The target is a DUF2846 domain-containing protein from Aquabacterium sp.

Target sequence: MRRLASRTDSGRIVVVRGQWGDLRGVAEPLLGGEPLQQMIPYSAFAVDVPAGRHQLSTGTDSTAATVDVAAGSVVAVELRRRLDTRDAYDVVPLGRQEAQTLMQGIRVLGLFDRTAPAAGGPRL

Starting nanobody, numbered sequentially rather than by an antibody scheme: QVQLQESGGGLVQPGGSLTLSCAASGYTGNVLITGWFRQAPGKENEGVAAIIVYGSSKTYADSVKGRFTISRDNAKDTVYLRMNSLKPEDTAIYYCASIYETGTPNRYKDYWGQGTQVTVSS

Here is the predicted structure of the unmutated complex.
Amino acid sequence: MRRLASRTDSGRIVVVRGQWGDLRGVAEPLLGGEPLQQMIPYSAFAVDVPAGRHQLSTGTDSTAATVDVAAGSVVAVELRRRLDTRDAYDVVPLGRQEAQTLMQGIRVLGLFDRTAPAAGGPRL
Amino acid sequence: QVQLQESGGGLVQPGGSLTLSCAASGYTGNVLITGWFRQAPGKENEGVAAIIVYGSSKTYADSVKGRFTISRDNAKDTVYLRMNSLKPEDTAIYYCASIYETGTPNRYKDYWGQGTQVTVSS
């Protein structure tokens, strides 16, 4: 997979699970319905994506949130646990300084690449 | 497979103390987080305290800071919650839960105990 080929037509989404008190289990964000990376409490990862609109969700009970990613940009979002359900998360945009604050003491799970055309078929 | 067993619950008067234990058996390596959660009747399950091996931290709910202490005995694969200055609002079923890293990198599983009742009443 060619990360360098995507830099002028791609952006980066940083997904953060840093809400205080959210200690339950693992959350698994989906990008266009495809699993990304399981997230333990107080963790984050980044994913490189084609510039454009992307849908993020956290399972069947979640409504997908649209994340607009400009070429060469970094967009941060938080998985914020809903108080009224056990397994649902909202995808909440983060400002730059808010994201930097949350990243202190956070386990970084990695940088992933979803910029290559899918070999296996259409997106959800 | 990991199994978690809580013990140490019971009835205690306000101002009293209890220590809960969470004994883990089965595969106990690669534990990342062990935490205590509680659920009172009619309320949502809430986090009480946790040990998080990354970041070298213990965390507590505001409602228990200064009164509860979480600790771990690695030799016994056991996590403790020492609860002092207990109040009626601490009455709940207390659950132990752990998150483990599997043999597959960045793949995790969580396990829950069956719970132990703590009742704080005159």

Every structure and every effect on binding described here is a computed prediction, not a measurement.

## Positions 33 and 52

The first mutant changes the binder's Ile33 to Phe and Ile52 to Val. In the starting design, the initial baseline, these residues rest against target Pro41 and Tyr42, respectively. If the mutations go ahead, the baseline is predicted to remain the better binder. The mutant has no reliable placement on the target, so neither change can be singled out.

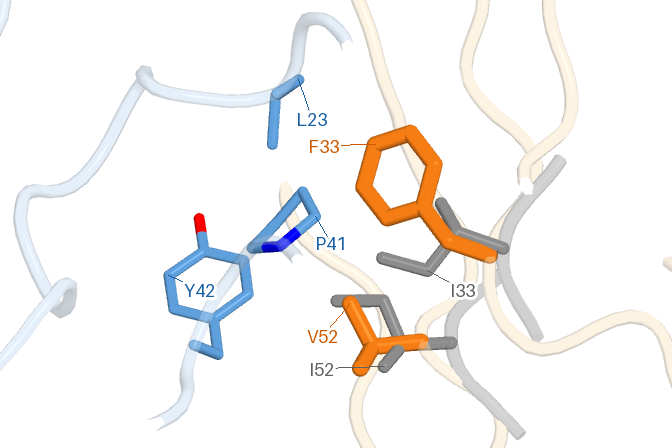
Ile33 to Phe and Ile52 to Val near target Leu23, Pro41 and Tyr42, with old side chains gray, new ones orange and target residues blue. Only one of the repeated predictions is pictured each time, with dashes for its possible hydrogen bonds; the text goes by what most predictions agree on, which may be fewer bonds.

## Positions 50, 59 and 108

Ala50 changes to Gly, Thr59 to Ile and Tyr108 to Ile. Ala50 and Thr59 touch target Leu23, and Thr59 hydrogen-bonds to target Trp20. Tyr108 lies against target Gln38 and Ile40, with a backbone hydrogen bond to the former. With these mutations, the binder likely ranks below the baseline. Its position is uncertain, but losing a methyl group and a ring may leave hydrophobic surface uncovered.

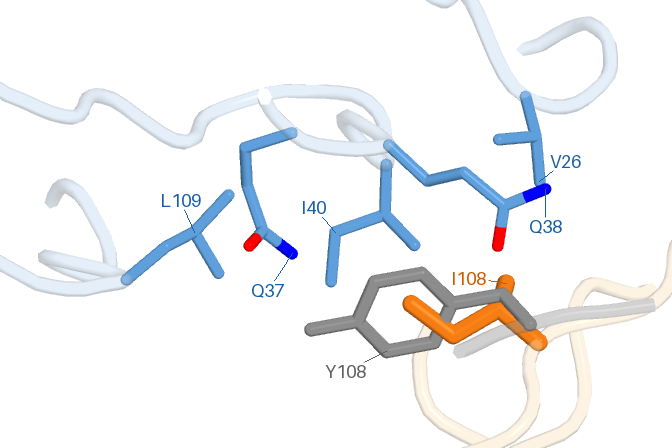
Tyr108 to Ile, with target Val26, Gln38, Ile40 and Leu109.

## Positions 52 and 107

Ile52, beside target Tyr42, changes to Glu, and the binder's Arg107, which grazes target Glu28 and Gln38, changes to Gly. Relative to the baseline, predicted binding deteriorates. No dependable complex emerges. A carboxylate may be costly against the tyrosine ring, and glycine may loosen CDR3.

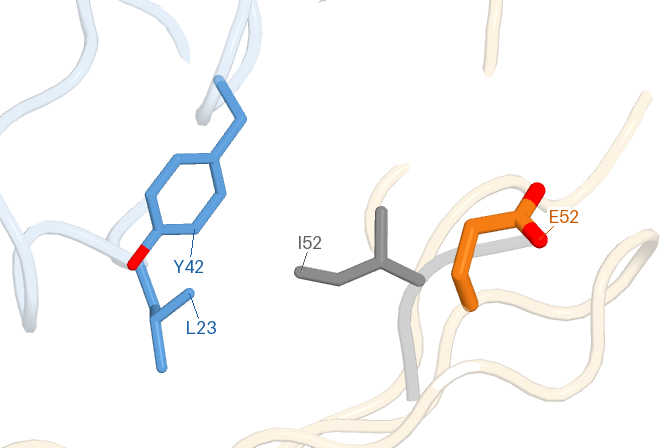
Ile52 to Glu, laid onto the earlier pose, with target Leu23 and Tyr42.

## Positions 54, 101 and 108

Tyr54 changes to Ile, Glu101 to Asp and Tyr108 to Phe. Tyr54 contacts target Ile40, Tyr42 and Arg107 and hydrogen-bonds to the backbone of target Pro41. Glu101 forms a salt bridge with target Arg107, while Tyr108 covers target Gln38 and Ile40. Think of this set as a predicted downgrade. The binding geometry is unresolved, though removing the ring at 54 or shortening the acid could weaken the hold on target Arg107.

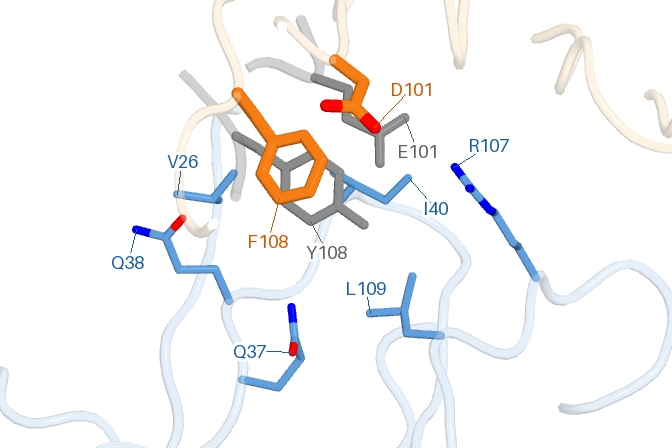
Tyr108 to Phe and Glu101 to Asp, with target Gln38, Ile40 and Arg107.

## Positions 59 and 108

Thr59, next to target Trp20 and Leu23, changes to Leu. Tyr108, against target Gln38 and Ile40, changes to Phe. If both go ahead, the baseline is expected to be outperformed, and this mutant replaces it.

Leu59 gives up the hydrogen bond and lies against target Trp20 and Tyr42. Phe108 keeps the old contacts and adds target Val26 and Leu109. Both sites appear to suit nonpolar side chains, although the credit cannot be divided.

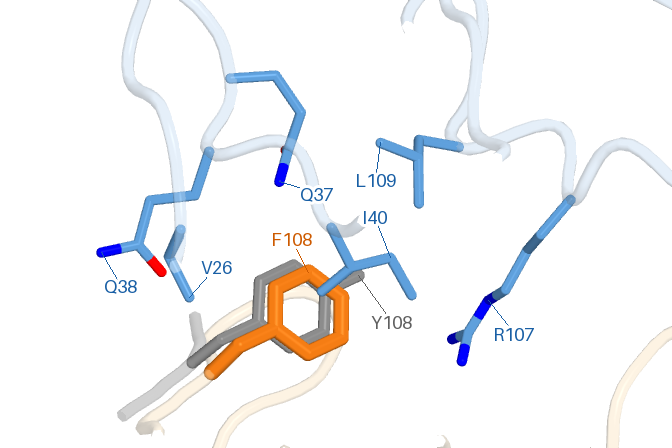
Tyr108 to Phe, with target Val26, Gln38, Ile40 and Leu109.

## Positions 54, 59 and 103

Tyr54 changes to Phe, Leu59 back to Thr and Gly103 to Asp. Tyr54 bonds to the target's Pro41 backbone, Leu59 touches target Trp20 and Tyr42, and Gly103 has no lasting contact. With these mutations, the binder likely ranks below the baseline.

Phe54 keeps the ring contacts without the hydrogen bond, Thr59 reaches only Trp20, and Asp103 stays clear of the target. Reduced nonpolar contact at 59 is a plausible cause.

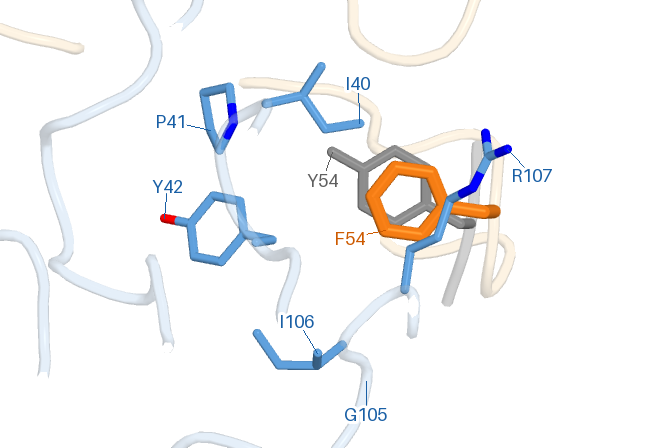
Tyr54 to Phe, with target Ile40, Pro41, Tyr42 and Arg107.

## Positions 33 and 56

Ile33, resting on target Pro41, changes to Phe, and Ser56, which has no persistent contact, changes to Gly. Computed binding deteriorates relative to the baseline. Phe33 keeps Pro41 and also reaches target Leu23, while Gly56 stays out of contact. The contacts do not explain the decline.

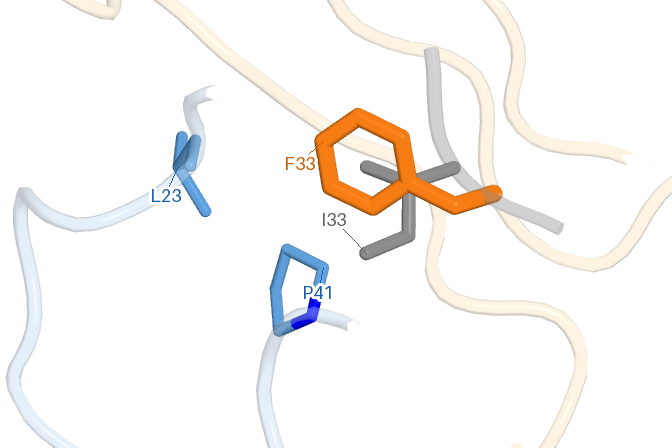
Ile33 to Phe, with target Leu23 and Pro41.

## Positions 54, 106 and 107

Tyr54 changes to Asn, Asn106 to Ile and the binder's Arg107 to Leu. Tyr54 lies across target Ile40, Tyr42 and Arg107. Asn106 hydrogen-bonds with target Gln37 and Leu109, and the binder's Arg107 pairs with target Glu28. Think of this combination as a large predicted downgrade. The mutant cannot be placed with confidence, perhaps because it sheds a ring, an amide and a charge at once.

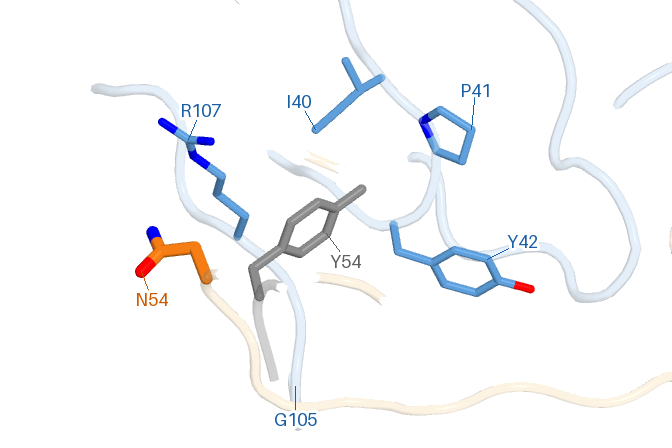
Tyr54 to Asn, with target Ile40, Pro41, Tyr42 and Arg107.

## Positions 55 and 110

Gly55, without a steady contact, changes to Ala, and Asp110, which touches target Gly25, changes to Glu. If these go ahead, the mutant is predicted to outperform the baseline, so both are carried forward.

Ala55 only brushes target Gly105. Glu110 lies against target Arg24 and hydrogen-bonds to the backbone of target Gly25, and the binder's Ile99 now meets Arg24 too. The longer acid probably reaches this loop better, though Ala55 may contribute.

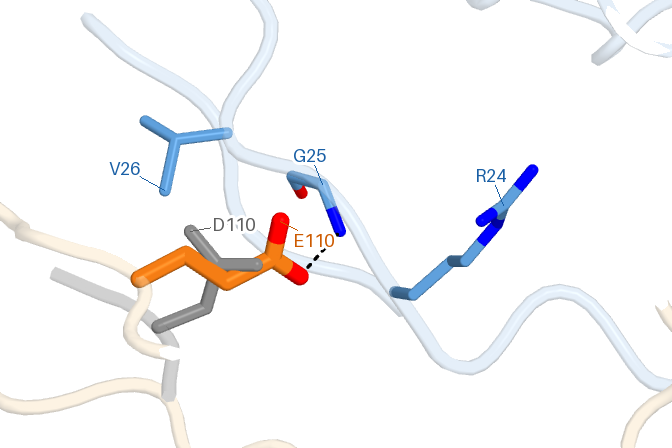
Asp110 to Glu, with target Arg24, Gly25 and Val26.

## Positions 109 and 110

Lys109, which makes no regular contact, changes to Arg, and Glu110, against target Arg24 and Gly25, changes to Gln. With this pair, the binder likely ranks far below the baseline.

Arg109 remains uninvolved. Gln110 keeps the hydrogen bond to Gly25, but both it and the binder's Ile99 lose Arg24. Since Gln and Glu are similar in size, negative charge near that arginine seems to matter.

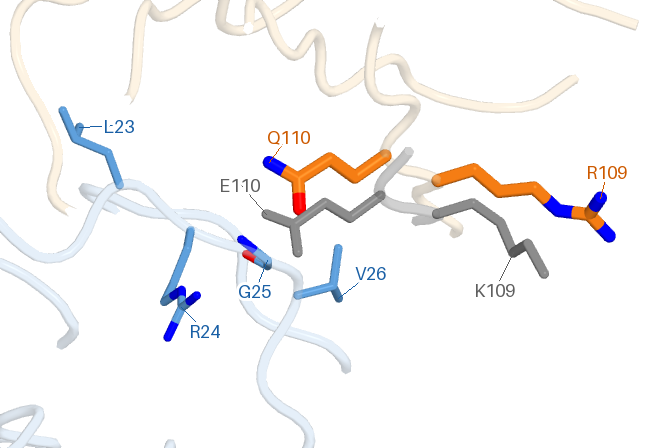
Glu110 to Gln and Lys109 to Arg, with target Arg24 and Gly25.

## Positions 59, 99 and 108

Leu59 changes to Tyr, Ile99 to Phe and Phe108 back to Tyr. In this baseline, Leu59 touches target Tyr42, Ile99 meets target Arg24 and Pro41, and Phe108 contacts target Val26, Gln38, Ile40, Arg107 and Leu109. Predicted binding deteriorates.

Tyr59 moves to target Trp20, Gly21 and Leu23, and Phe99 spreads across more of the target. Tyr108, however, loses Val26, Arg107 and Leu109. Its hydroxyl may suit that largely nonpolar site poorly, or Phe99 may crowd the interface.

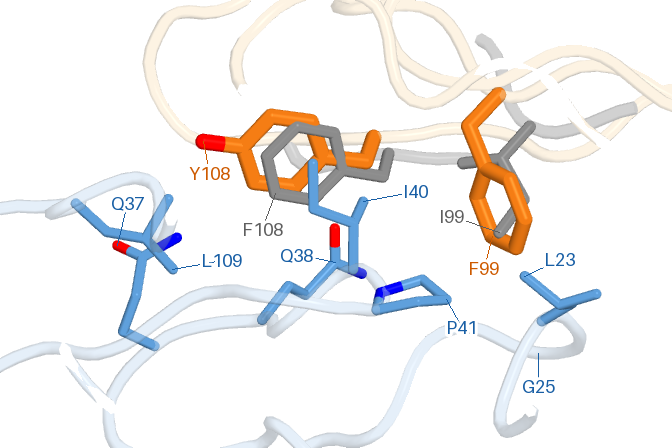
Phe108 to Tyr and Ile99 to Phe, with target Leu23, Gln38, Ile40, Pro41 and Leu109.

## Positions 107 and 108

The binder's Arg107, salt-bridged to target Glu28, changes to Asn. Phe108, set among target Val26, Ile40 and Leu109, changes to Thr. Think of this as a severe downgrade to predicted binding. No trustworthy arrangement is found. Asn lacks the charge for the bridge, and Thr is probably too small to replace the ring.

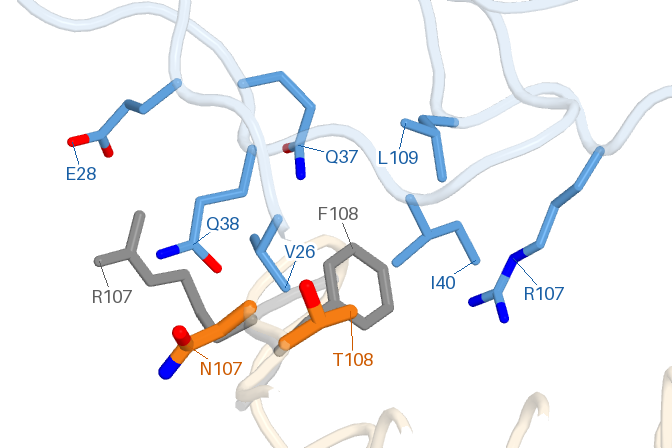
Phe108 to Thr and Arg107 to Asn, laid onto the earlier pose, with target Val26, Glu28, Ile40 and Leu109.

## Positions 50, 54 and 108

Ala50, touching target Leu23, changes to Gly. Tyr54 changes to Leu and Phe108 to Met, replacing rings that both contact target Ile40 and Arg107. If these go ahead, the baseline is expected to be much the better binder. The docking is uncertain. Leu and Met are hydrophobic, so ring shape may matter too, although Gly50 clouds that inference.

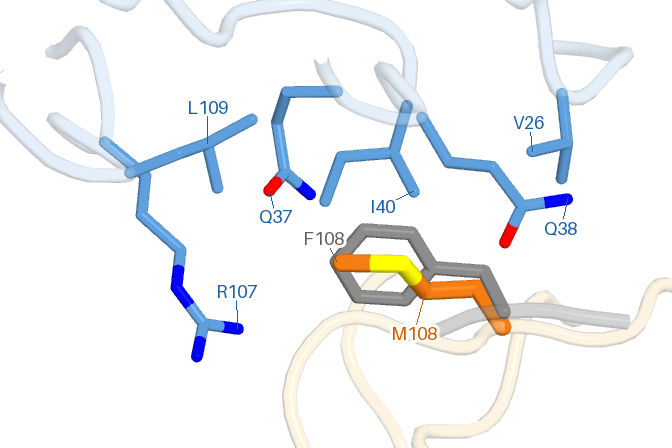
Phe108 to Met, with target Val26, Gln38, Ile40 and Leu109.

## Positions 59, 99 and 106

Leu59 changes to Phe, Ile99 to Pro and Asn106 to Leu. Leu59 touches target Tyr42, Ile99 meets target Arg24 and Pro41, and Asn106 hydrogen-bonds with target Gln37, Arg107 and Leu109. With these mutations, the binder likely ranks alongside the baseline, which is retained.

Phe59 covers target Trp20, Gly21 and Leu23, while Pro99 touches only target Ile40. Leu106 keeps the backbone bond to Gln37 and contact with Leu109 but loses the other hydrogen bonds. Gains and losses may cancel.

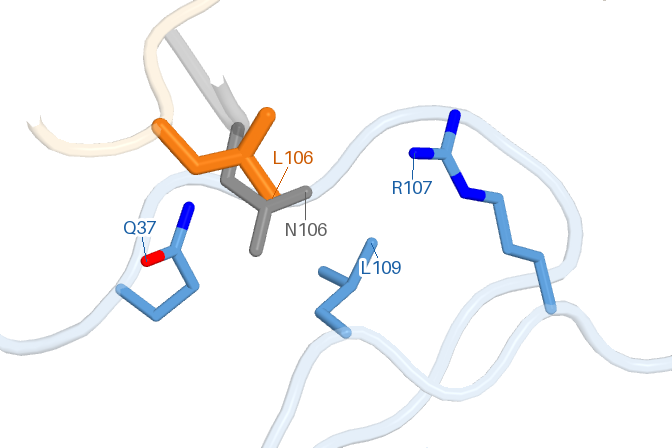
Asn106 to Leu, with target Gln37, Arg107 and Leu109.

## Positions 54 and 110

Tyr54, against target Ile40, Tyr42 and Arg107, changes to Lys, and Glu110, against target Arg24 and Gly25, changes to Ser. Relative to the baseline, modelled binding deteriorates sharply.

Lys54 makes no stable contact, and Ser110 only skims target Gly25 and Val26. Both mutations shift charge in the positive direction near a target arginine, which probably compounds the lost contacts.

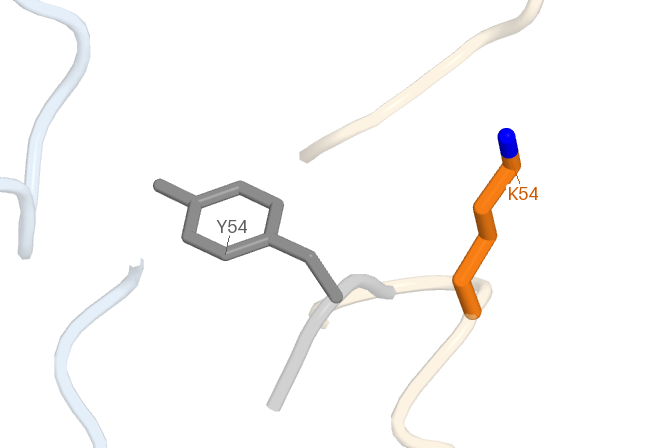
Tyr54 to Lys, with the old binder laid onto the new pose and no target residue close enough to draw.

## Positions 31 and 54

Val31, with no consistent contact, changes to Pro, and Tyr54, bonded to the target's Pro41 backbone, changes to Phe. Think of this pair as neutral for predicted binding, leaving the baseline in place.

Pro31 stays off the target. Phe54 loses the hydrogen bond but retains target Ile40, Tyr42 and Arg107, suggesting that the ring matters more than its hydroxyl.

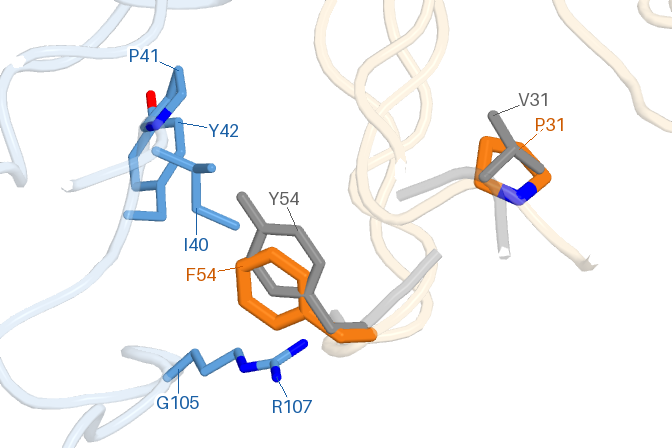
Tyr54 to Phe and Val31 to Pro, with target Ile40, Pro41, Tyr42 and Arg107.

## Positions 54, 59 and 103

Tyr54 changes to Phe, Leu59 to Phe and Gly103 to Asp. Tyr54 and Leu59 both touch target Tyr42, while Gly103 has no lasting contact. If these go ahead, the baseline is predicted to be outperformed, and the mutant takes its place.

Phe54 keeps its ring contacts, Phe59 covers target Trp20, Gly21 and Leu23, and Asp103 stays clear. Phe54 and Asp103 earlier accompanied a predicted decline with Thr59. This points to the broad ring at 59, although the two baselines differ.

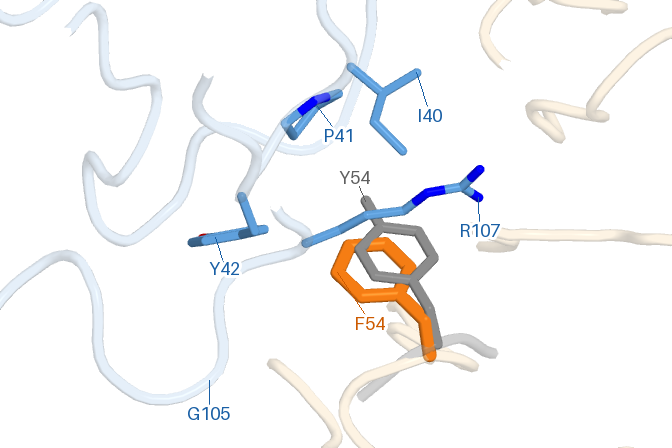
Tyr54 to Phe, with target Ile40, Pro41, Tyr42 and Arg107.

## Positions 54, 99 and 107

Phe54 changes to Arg, Ile99 to Leu and the binder's Arg107 to Tyr. Phe54 lies against target Ile40, Tyr42 and Arg107, Ile99 meets target Arg24, Ile40 and Pro41, and the binder's Arg107 touches target Gln38. With these mutations, the binder likely ranks far below the baseline.

Arg54 loses the ring's contacts and sits near target Arg107, where repulsion is a probable cost. Leu99 loses Arg24, while Tyr107 keeps Gln38.

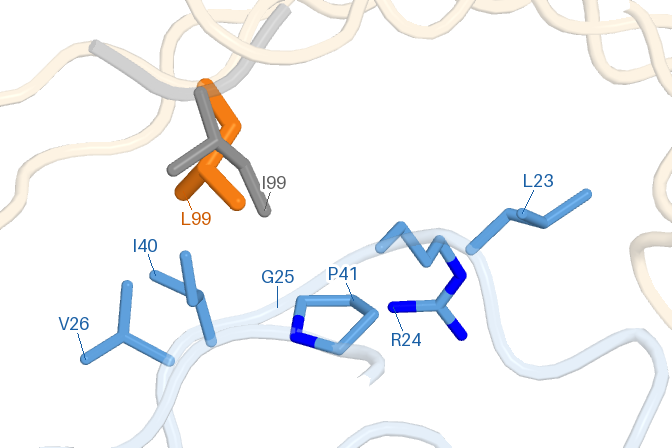
Ile99 to Leu, with target Arg24, Ile40 and Pro41.

## What the target favors

The best design carries Tyr54 to Phe, Gly55 to Ala, Thr59 to Phe, Gly103 to Asp, Tyr108 to Phe and Asp110 to Glu. It is predicted to bind far better than the start, with a confidently modelled interface.

Final sequence: QVQLQESGGGLVQPGGSLTLSCAASGYTGNVLITGWFRQAPGKENEGVAAIIVFASSKFYADSVKGRFTISRDNAKDTVYLRMNSLKPEDTAIYYCASIYETDTPNRFKEYWGQGTQVTVSS

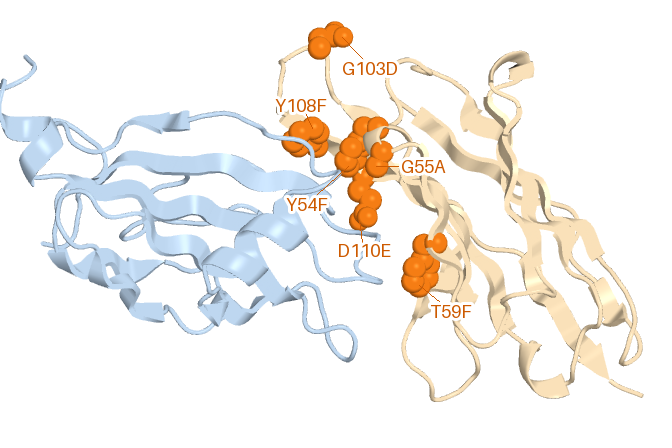
The final complex, with the target pale blue, the binder pale orange and side chains that differ from the start as orange spheres.

The predictions favor aromatic rings at three binder positions: Phe or Tyr at 54 against target Ile40, Tyr42 and Arg107; Phe at 59 over target Trp20, Gly21 and Leu23; and Phe at 108 among target Val26, Gln38, Ile40 and Leu109. They also favor acids near the target's arginines, with Glu101 pairing with Arg107 and Glu110 reaching Arg24 and Gly25.

The binder's Ile33, Ala50, Ile52 and Ile99 supply nonpolar support, along with framework Phe37 and Trp112, which are never varied. Its Asn106 and Arg107 line the target's Gln37 and Gln38.

The predictions argue against nonaromatic residues at 54 and 108, positive charge at 54, neutral residues at 110 and replacing the binder's Arg107. Extra bulk at 33 or 99 adds contacts without an evident predicted benefit. Because every mutant combines mutations, each of these preferences remains an inference.